The target is a Sel1 repeat family protein from Oceanospirillales, and the sequence used here may be a single domain of it.

Target sequence: MKYLLILLITLFFPTVSFGETKESMCLSYVAITGNIKKAHEYQPCLDASDLGIGSAQYSVGMSYGYAGKNDLEERYYRLAANNSNIAAYLSLGHVLRENSPWKAIYWYQRYAATKADGYGYAAILISNLFSELGDASQAEYWLEVCKLSPYKGCTNAYNKKL

The site is mostly helical. It centres on the target's W102, K103, Y106 and W107, with R78, N82, Q109, Q138 and the loop residue D135 around them. The binder is a 77-residue minibinder.

Starting design: MSSEELIKVLLELLRSIFERARNADEDTLDRIFDFFDDVEELIKSFARGESSSSAMSRLSDLLDRYGFDEFKEEIRE

Predicted complex (target, then binder):
């Protein structure tokens, strides 16, 4: 009975091994063996990305960032964000903030809306961007959001100019 | 029109369109983001000396191009 059940499970679910999934292979390569810089060259990471695995998409994006391939970095972060990877929201903000501040604000606001532990950090970054854009009311609003959070770095260049 | 007045108009417009991005599908989000790129370039061109009347004409054309015609009322000033 026990050996027949084990055999049937193996026959019906040969691909259910988590140690063999593209996702788990990519995670091991990136997180355990520390190969984040090469994730865009590792076929299991690319395969997991093609399957819509947000963590793999994010890892491939970071890998392209280390390679200086900023367009591909952003593209893979967009894929990861579309698959609900919240670290990608923050990273899209970082990549976009210098040249596309309104896009960066969108992604930082997506991050803050998740109520992740870093929402206050995102709020001060949003406040700084609105200050640079000249929107004092929004800069003040997001500064206040930061001050109501546990984050301790709620100071920006906007306050010193006022 | 002063620089402050033009920037205020642009920011109010961007905030109105930004609300649409909240629940946009991917194609609509990309269209909104492309609009933001063109408006940001327009702001830079204005800062470099483009007249406010030229900048507003280009903004009106961008609203037509991206299918945001309903927002033309907000910039008619």
């Amino acid at each position: 009975m026990k050996y027949l059940l084990i055999l049937l499970i193996t026959l019906f679910f040969p691909t259910v091994s988590f140690g063999e999934t593209k996702e788990s292979m990519c995670l091991s390569y990136v997180a355990i063996t520390g190969n984040i810089k090469k994730a865009h060259e590792y076929q299991p990471c690319l395969d997991a990305s093609d399957l819509g695995i947000g963590s793999a998409q994010y890892s491939v994006g970071m890998s392209y960032g280390y390679a200086g391939k900023n367009d591909l970095e952003e593209r893979y972060y967009r894929l990861a964000a579309n698959n609900s990877n919240i670290a990608a929201y923050l990273s899209l903000g970082h990549v976009l903030r210098e040249n596309s501040p309104w896009k960066a604000i969108y992604w930082y606001q997506r991050y803050a809306a998740t109520k992740a532990d870093g929402y206050g950090y995102a709020a001060i970054l949003i406040s700084n961007l609105f200050s640079e854009l000249g929107d004092a009311s929004q800069a003040e609003y997001w500064l206040e959001v930061c001050k109501l959070s546990p984050y301790k770095g709620c100071t920006n260049a906007y306050n010193k100019k006022l | 029109m002063s620089s402050e007045e033009l920037i205020k108009v642009l920011l109010e417009l961007l905030r109105s369109i930004f609300e649409r991005a909240r629940n946009a599908d991917e194609d609509t989000l990309d269209r909104i983001f492309d609009f933001f790129d063109d408006v940001e370039e327009l702001i830079k061109s204005f800062a470099r000396g483009e007249s406010s009347s030229s900048a507003m004409s280009r903004l009106s054309d961008l609203l037509d191009r991206y299918g945001f015609d309903e927002f033309k009322e907000e910039i008619r000033e």

At the start, the binder's L14, F18 and A21 (helix 1) and L29, F33 and F36 (helix 2) lie against the target's aromatic residues. Salt bridges link binder R15 to target D135, binder D30 to target R78, and binder D37 to target K103. Every structure and binding effect below is computed, so however plausible it looks, none has been measured.

Round 1 changes K to R at position 44, in binder helix 2. The short version: likely no change in binding. Neither side chain keeps a steady contact with the target, and the positive charge is preserved. The starting design remains the running best.

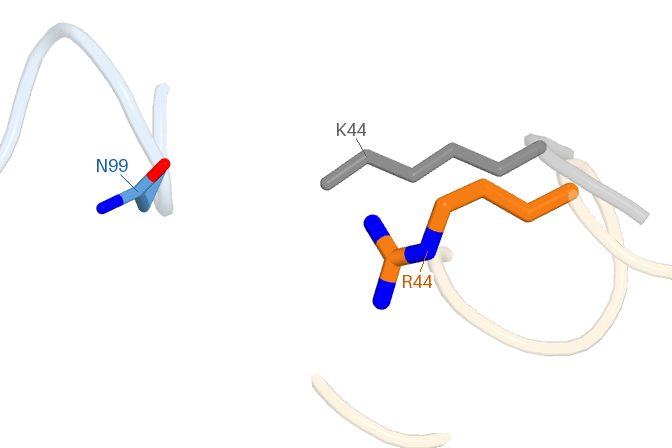
K to R at binder position 44 near target N99, with the old side chain in gray, the new one in orange and target residues in blue. Only one of the repeated predictions is pictured each time, with dashes for its possible hydrogen bonds; the text goes by what most predictions agree on, which may be fewer bonds.

Round 2 changes E to K at position 40, in helix 2. Predicted target engagement falls far below that of the running best. The glutamate only grazes the target's N99, S100, P101 and W102, yet with lysine the binder has no reliable pose. Reversing the charge near target K103 may be unfavorable, though there are no new contacts to check this against. E40 stays.

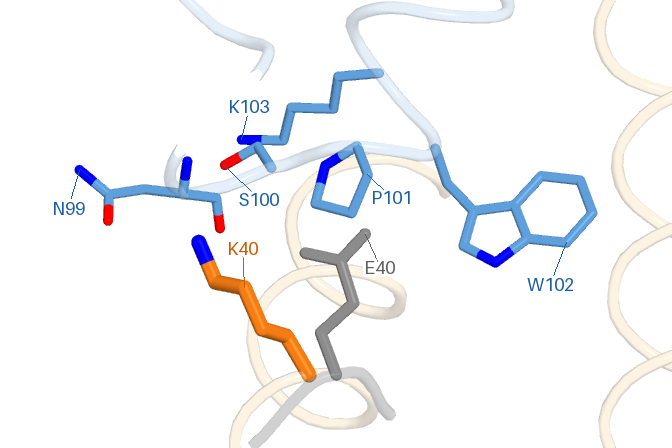
E to K at position 40, overlaid on the earlier design's pose, with target residues N99 to K103.

Round 3 changes L to M at position 29, in helix 2. The sequence containing this edit is predicted to bind much more loosely. Leucine rests against the target's Y106 and W107, while the methionine variant cannot be placed with confidence. Both residues are hydrophobic, so leucine's compact, branched shape may be what counts. The edit is dropped.

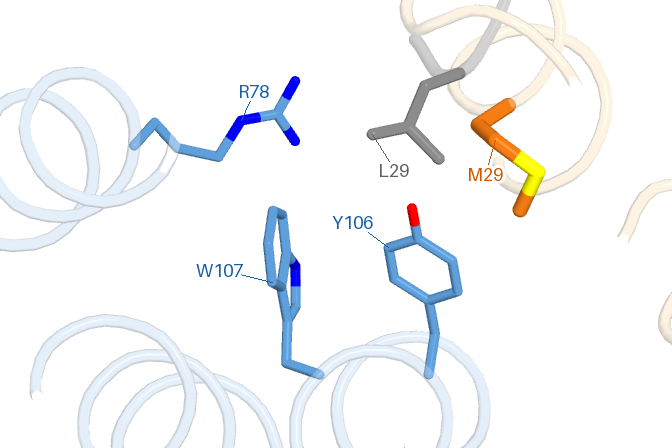
L to M at position 29, with target R78, Y106 and W107.

Round 4 changes E to Y at position 40. In short, binding is likely far worse. The glutamate's light touch on target N99 to W102 gives way to an uncertain pose for the whole binder. Tyrosine is neutral, so charge reversal cannot be the whole story here, and losing the carboxylate may itself be costly. The running best is unchanged.

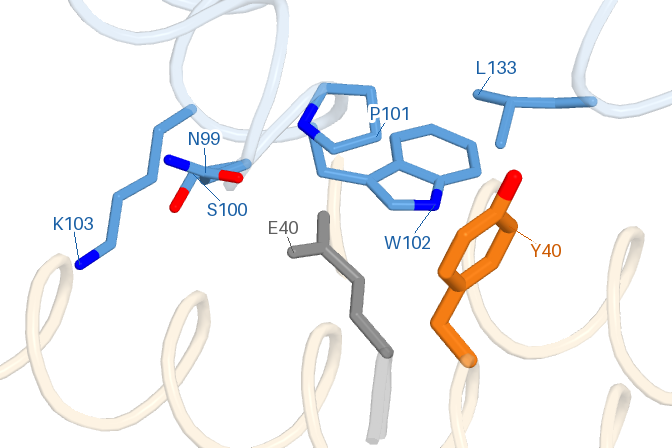
E to Y at position 40, with target N99 to K103 and L133.

Round 5 changes R to L at position 22, in helix 1. Computed engagement improves on the running best. Arginine brushes target Y106, and leucine brushes both Y106 and Q109, while binder L29 loses its packing against target W107. A nonpolar side chain may suit the edge of the tyrosine ring better than a charged one, but such faint contacts explain little. L22 is carried into the new running best.

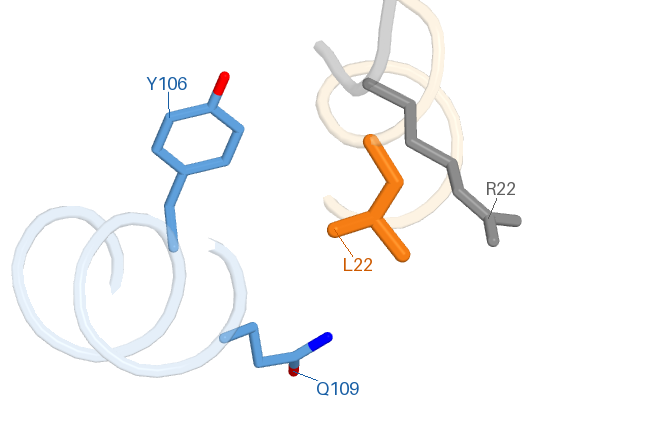
R to L at position 22, with target Y106 and Q109.

Round 6 changes S to E at position 53, in helix 3. This sequence is expected to bind about as tightly as the running best. Neither residue makes lasting contact with the target, so the added charge probably has no partner there to attract or repel. S53 stays.

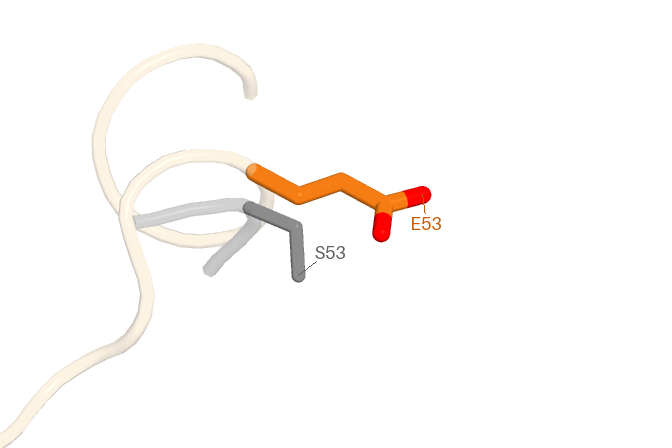
S to E at position 53, with no target residue close enough to draw.

Round 7 changes E to S at position 40. The short version: likely worse binding. Where glutamate skims target N99 to W102, serine only just reaches N99, and binder R15 also stops packing against target W102. A small polar group seems unable to replace the longer, acidic one. The edit is set aside.

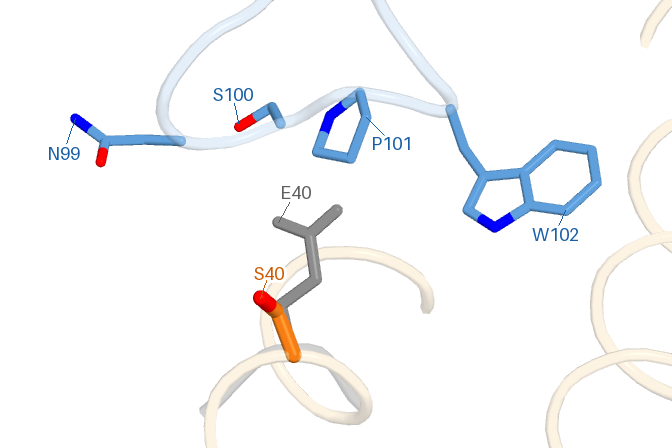
E to S at position 40, with target N99, S100, P101 and W102.

Round 8 changes L to A at position 29. The modelled effect is a large drop in engagement. In the running best, leucine sits against target Y106, and with alanine no dependable pose emerges. A methyl group probably leaves unfilled the space that leucine occupies, which again points to a need for the right shape. L29 stays.

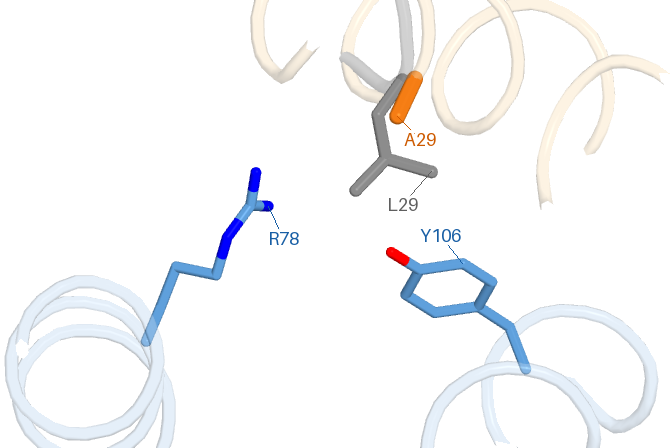
L to A at position 29, overlaid on the earlier design's pose, with target R78 and Y106.

Round 9 changes F to L at position 18, in helix 1. The edited sequence is predicted to bind much more tightly. Phenylalanine contacts the target's W102, I105, Y106 and Q109, whereas leucine keeps only W102 and Y106. Elsewhere, binder L22 now packs against target Y106, and binder E40 against target W102. The smaller side chain may let both helices settle more snugly around these rings. L18 joins L22 in the running best.

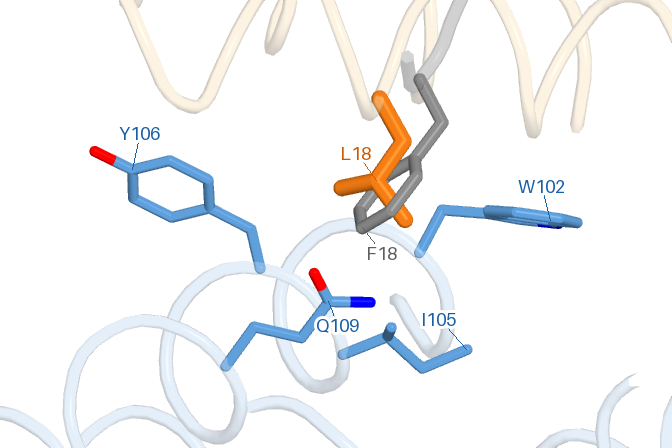
F to L at position 18, with target W102, I105, Y106 and Q109.

Round 10 changes L to F at position 29. In short, binding is likely far worse. Phenylalanine keeps leucine's contact with target Y106 and adds R78 and W107, but the hydrogen bond from binder E26 to target N82 disappears. The ring may be wedging this end of helix 2 out of place. With methionine and alanine also faring poorly, the position appears to need a close fit to leucine's shape. The edit is dropped.

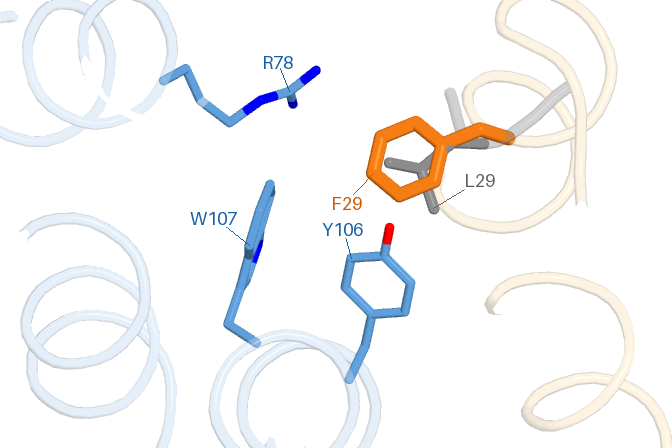
L to F at position 29, with target R78, Y106 and W107.

Round 11 changes D to N at position 30, in helix 2. Predicted engagement is comparable to that of the running best. The salt bridge with target R78 becomes a hydrogen bond to the same residue. This suggests that a neutral polar partner serves that arginine about as well as a charged one. D30 is retained.

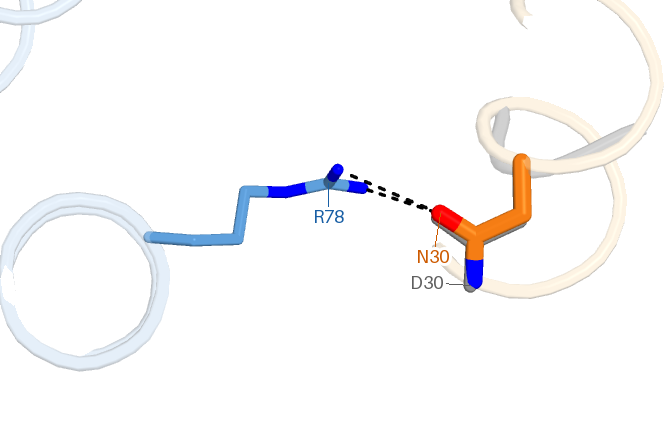
D to N at position 30, with target R78.

Round 12 changes E to M at position 50, in a binder loop. The sequence containing it is expected to bind with much the same tightness. Neither glutamate nor methionine engages the target steadily, so the added hydrophobic surface has no evident partner. The running best stands.

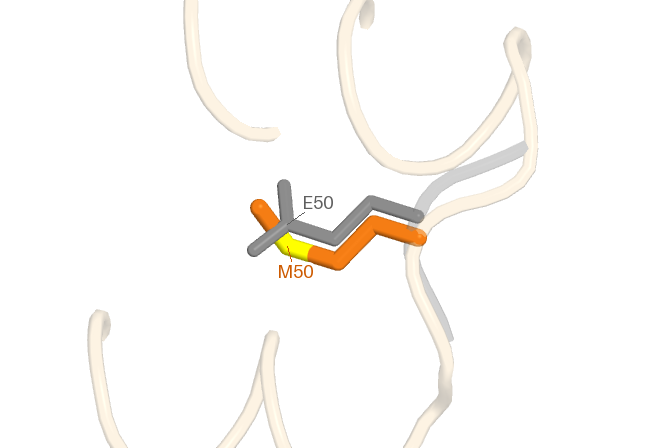
E to M at position 50, with no target residue near enough to show.

Round 13 changes L to Y at position 18. The short version: likely much worse binding. Tyrosine keeps the contacts with target W102 and Y106, adds I105 and forms a hydrogen bond to Q109. However, binder E40 no longer packs against target W102. As with phenylalanine, a bulky ring here seems to reach more of the target at the expense of the fit elsewhere. L18 stays.

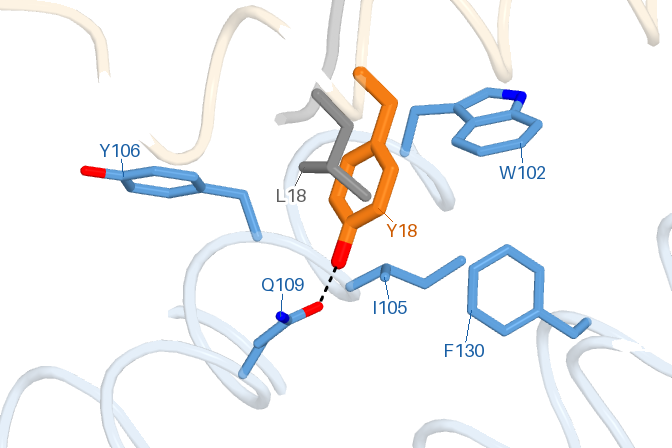
L to Y at position 18, with target W102, I105, Y106, Q109 and F130.

Round 14 changes E to W at position 40. Computed engagement is reduced relative to the running best. The glutamate at this stage lies against target W102 and forms a hydrogen bond to its backbone. Tryptophan instead rests on target P101 and L133. Its side chain cannot accept that hydrogen bond, and the new nonpolar contacts apparently do not make up the loss. The edit is not kept.

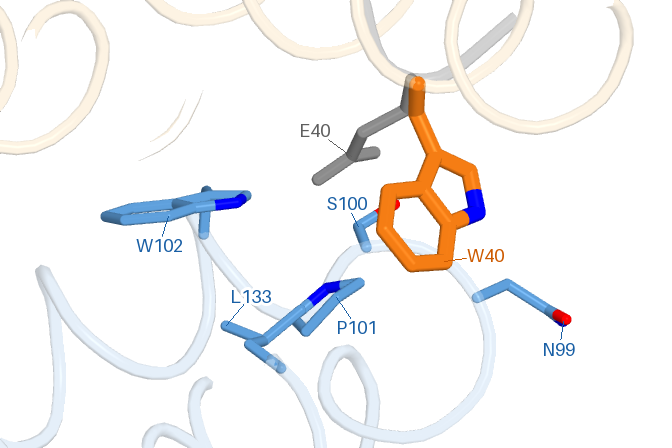
E to W at position 40, with target N99 to W102 and L133.

Round 15 changes R to D at position 15, in helix 1. This sequence is predicted to bind far more loosely. Arginine forms a salt bridge with target D135 and lies against W102 and Q138. Aspartate loses these contacts and puts a negative charge close to D135. Repulsion and lost packing probably both contribute, and this edit cannot separate them. R15 stays.

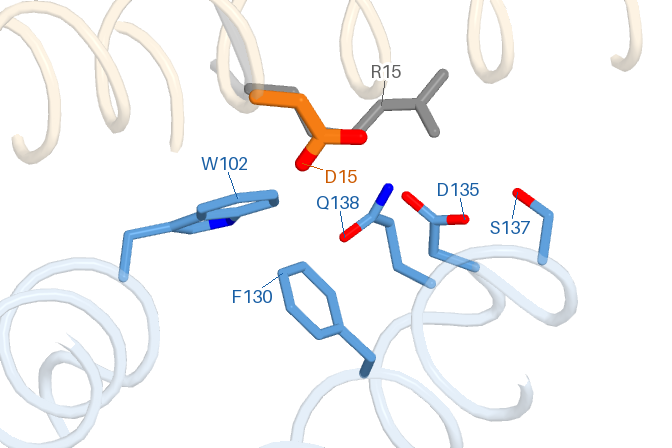
R to D at position 15, with target W102, F130, D135, S137 and Q138.

Round 16 changes F to E at position 36, in helix 2. In short, binding is likely far worse. Phenylalanine packs against target W102 and K103, while glutamate hardly reaches either and forms no salt bridge with the lysine. Binder L18 picks up a contact with target I105, but the lost nonpolar cover over W102 probably matters more. The edit is dropped.

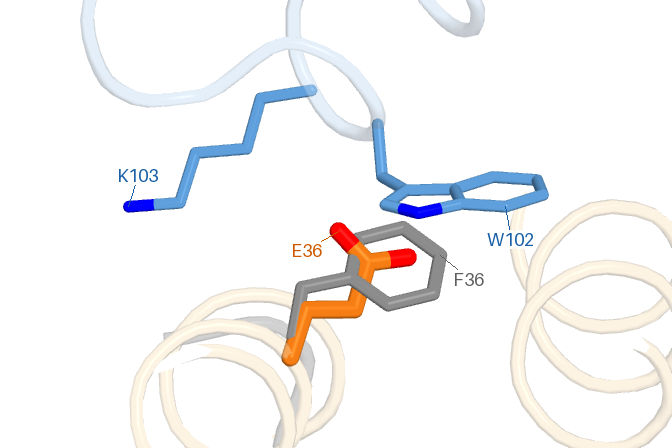
F to E at position 36, with target W102 and K103.

Round 17 changes E to I at position 40. Modelled engagement is greatly reduced. Isoleucine gives up both the packing on target W102 and the hydrogen bond to its backbone, and only skims N99 and P101. Every replacement tried here lacks glutamate's carboxylate, a plausible common cause, though the contacts do not explain why serine and tryptophan cost less than the others. E40 stays.

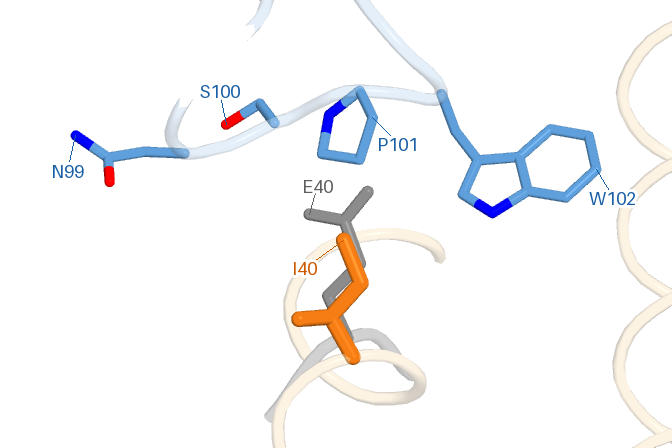
E to I at position 40, with target N99, S100, P101 and W102.

The best design overall carries R to L at position 22 and F to L at position 18. It is predicted to bind far better than the starting design, and its interface is modelled with confidence.

Final design: MSSEELIKVLLELLRSILERALNADEDTLDRIFDFFDDVEELIKSFARGESSSSAMSRLSDLLDRYGFDEFKEEIRE

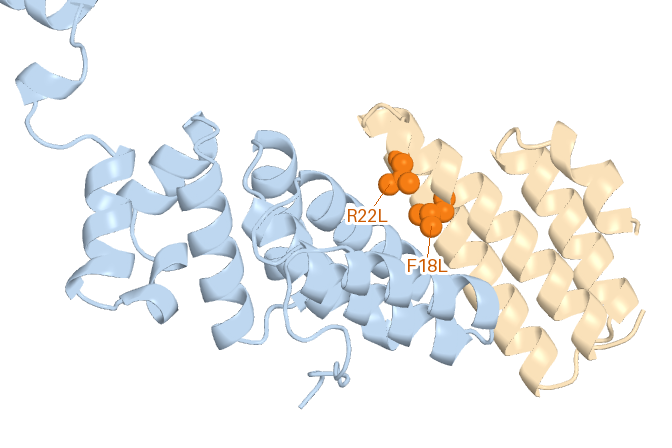
The whole final complex, with the target in pale blue, the binder in pale orange and the side chains that differ from the start as orange spheres.

For this target, the predictions favor a closely fitted nonpolar surface around its W102 and Y106. On the binder, that means leucine over an aromatic ring at position 18, leucine over arginine at 22, leucine specifically at 29, and phenylalanine over an acid at 36. Binder L14, A21 and F33 complete this surface, L11 touches target D135, and D37 pairs with target K103, though none of these is varied.

Around that core, the predictions favor arginine at binder position 15, facing target D135, and glutamate at 40, where it can hydrogen bond to the backbone of target W102. Either aspartate or asparagine at 30 suits target R78. The edits at 44, 50 and 53, which make no steady target contact, have little computed effect. They argue against an acid at 15 or 36, any of the tested replacements at 29 or 40, and extra bulk at 18 or 29, where touching more of the target goes with weaker predicted binding.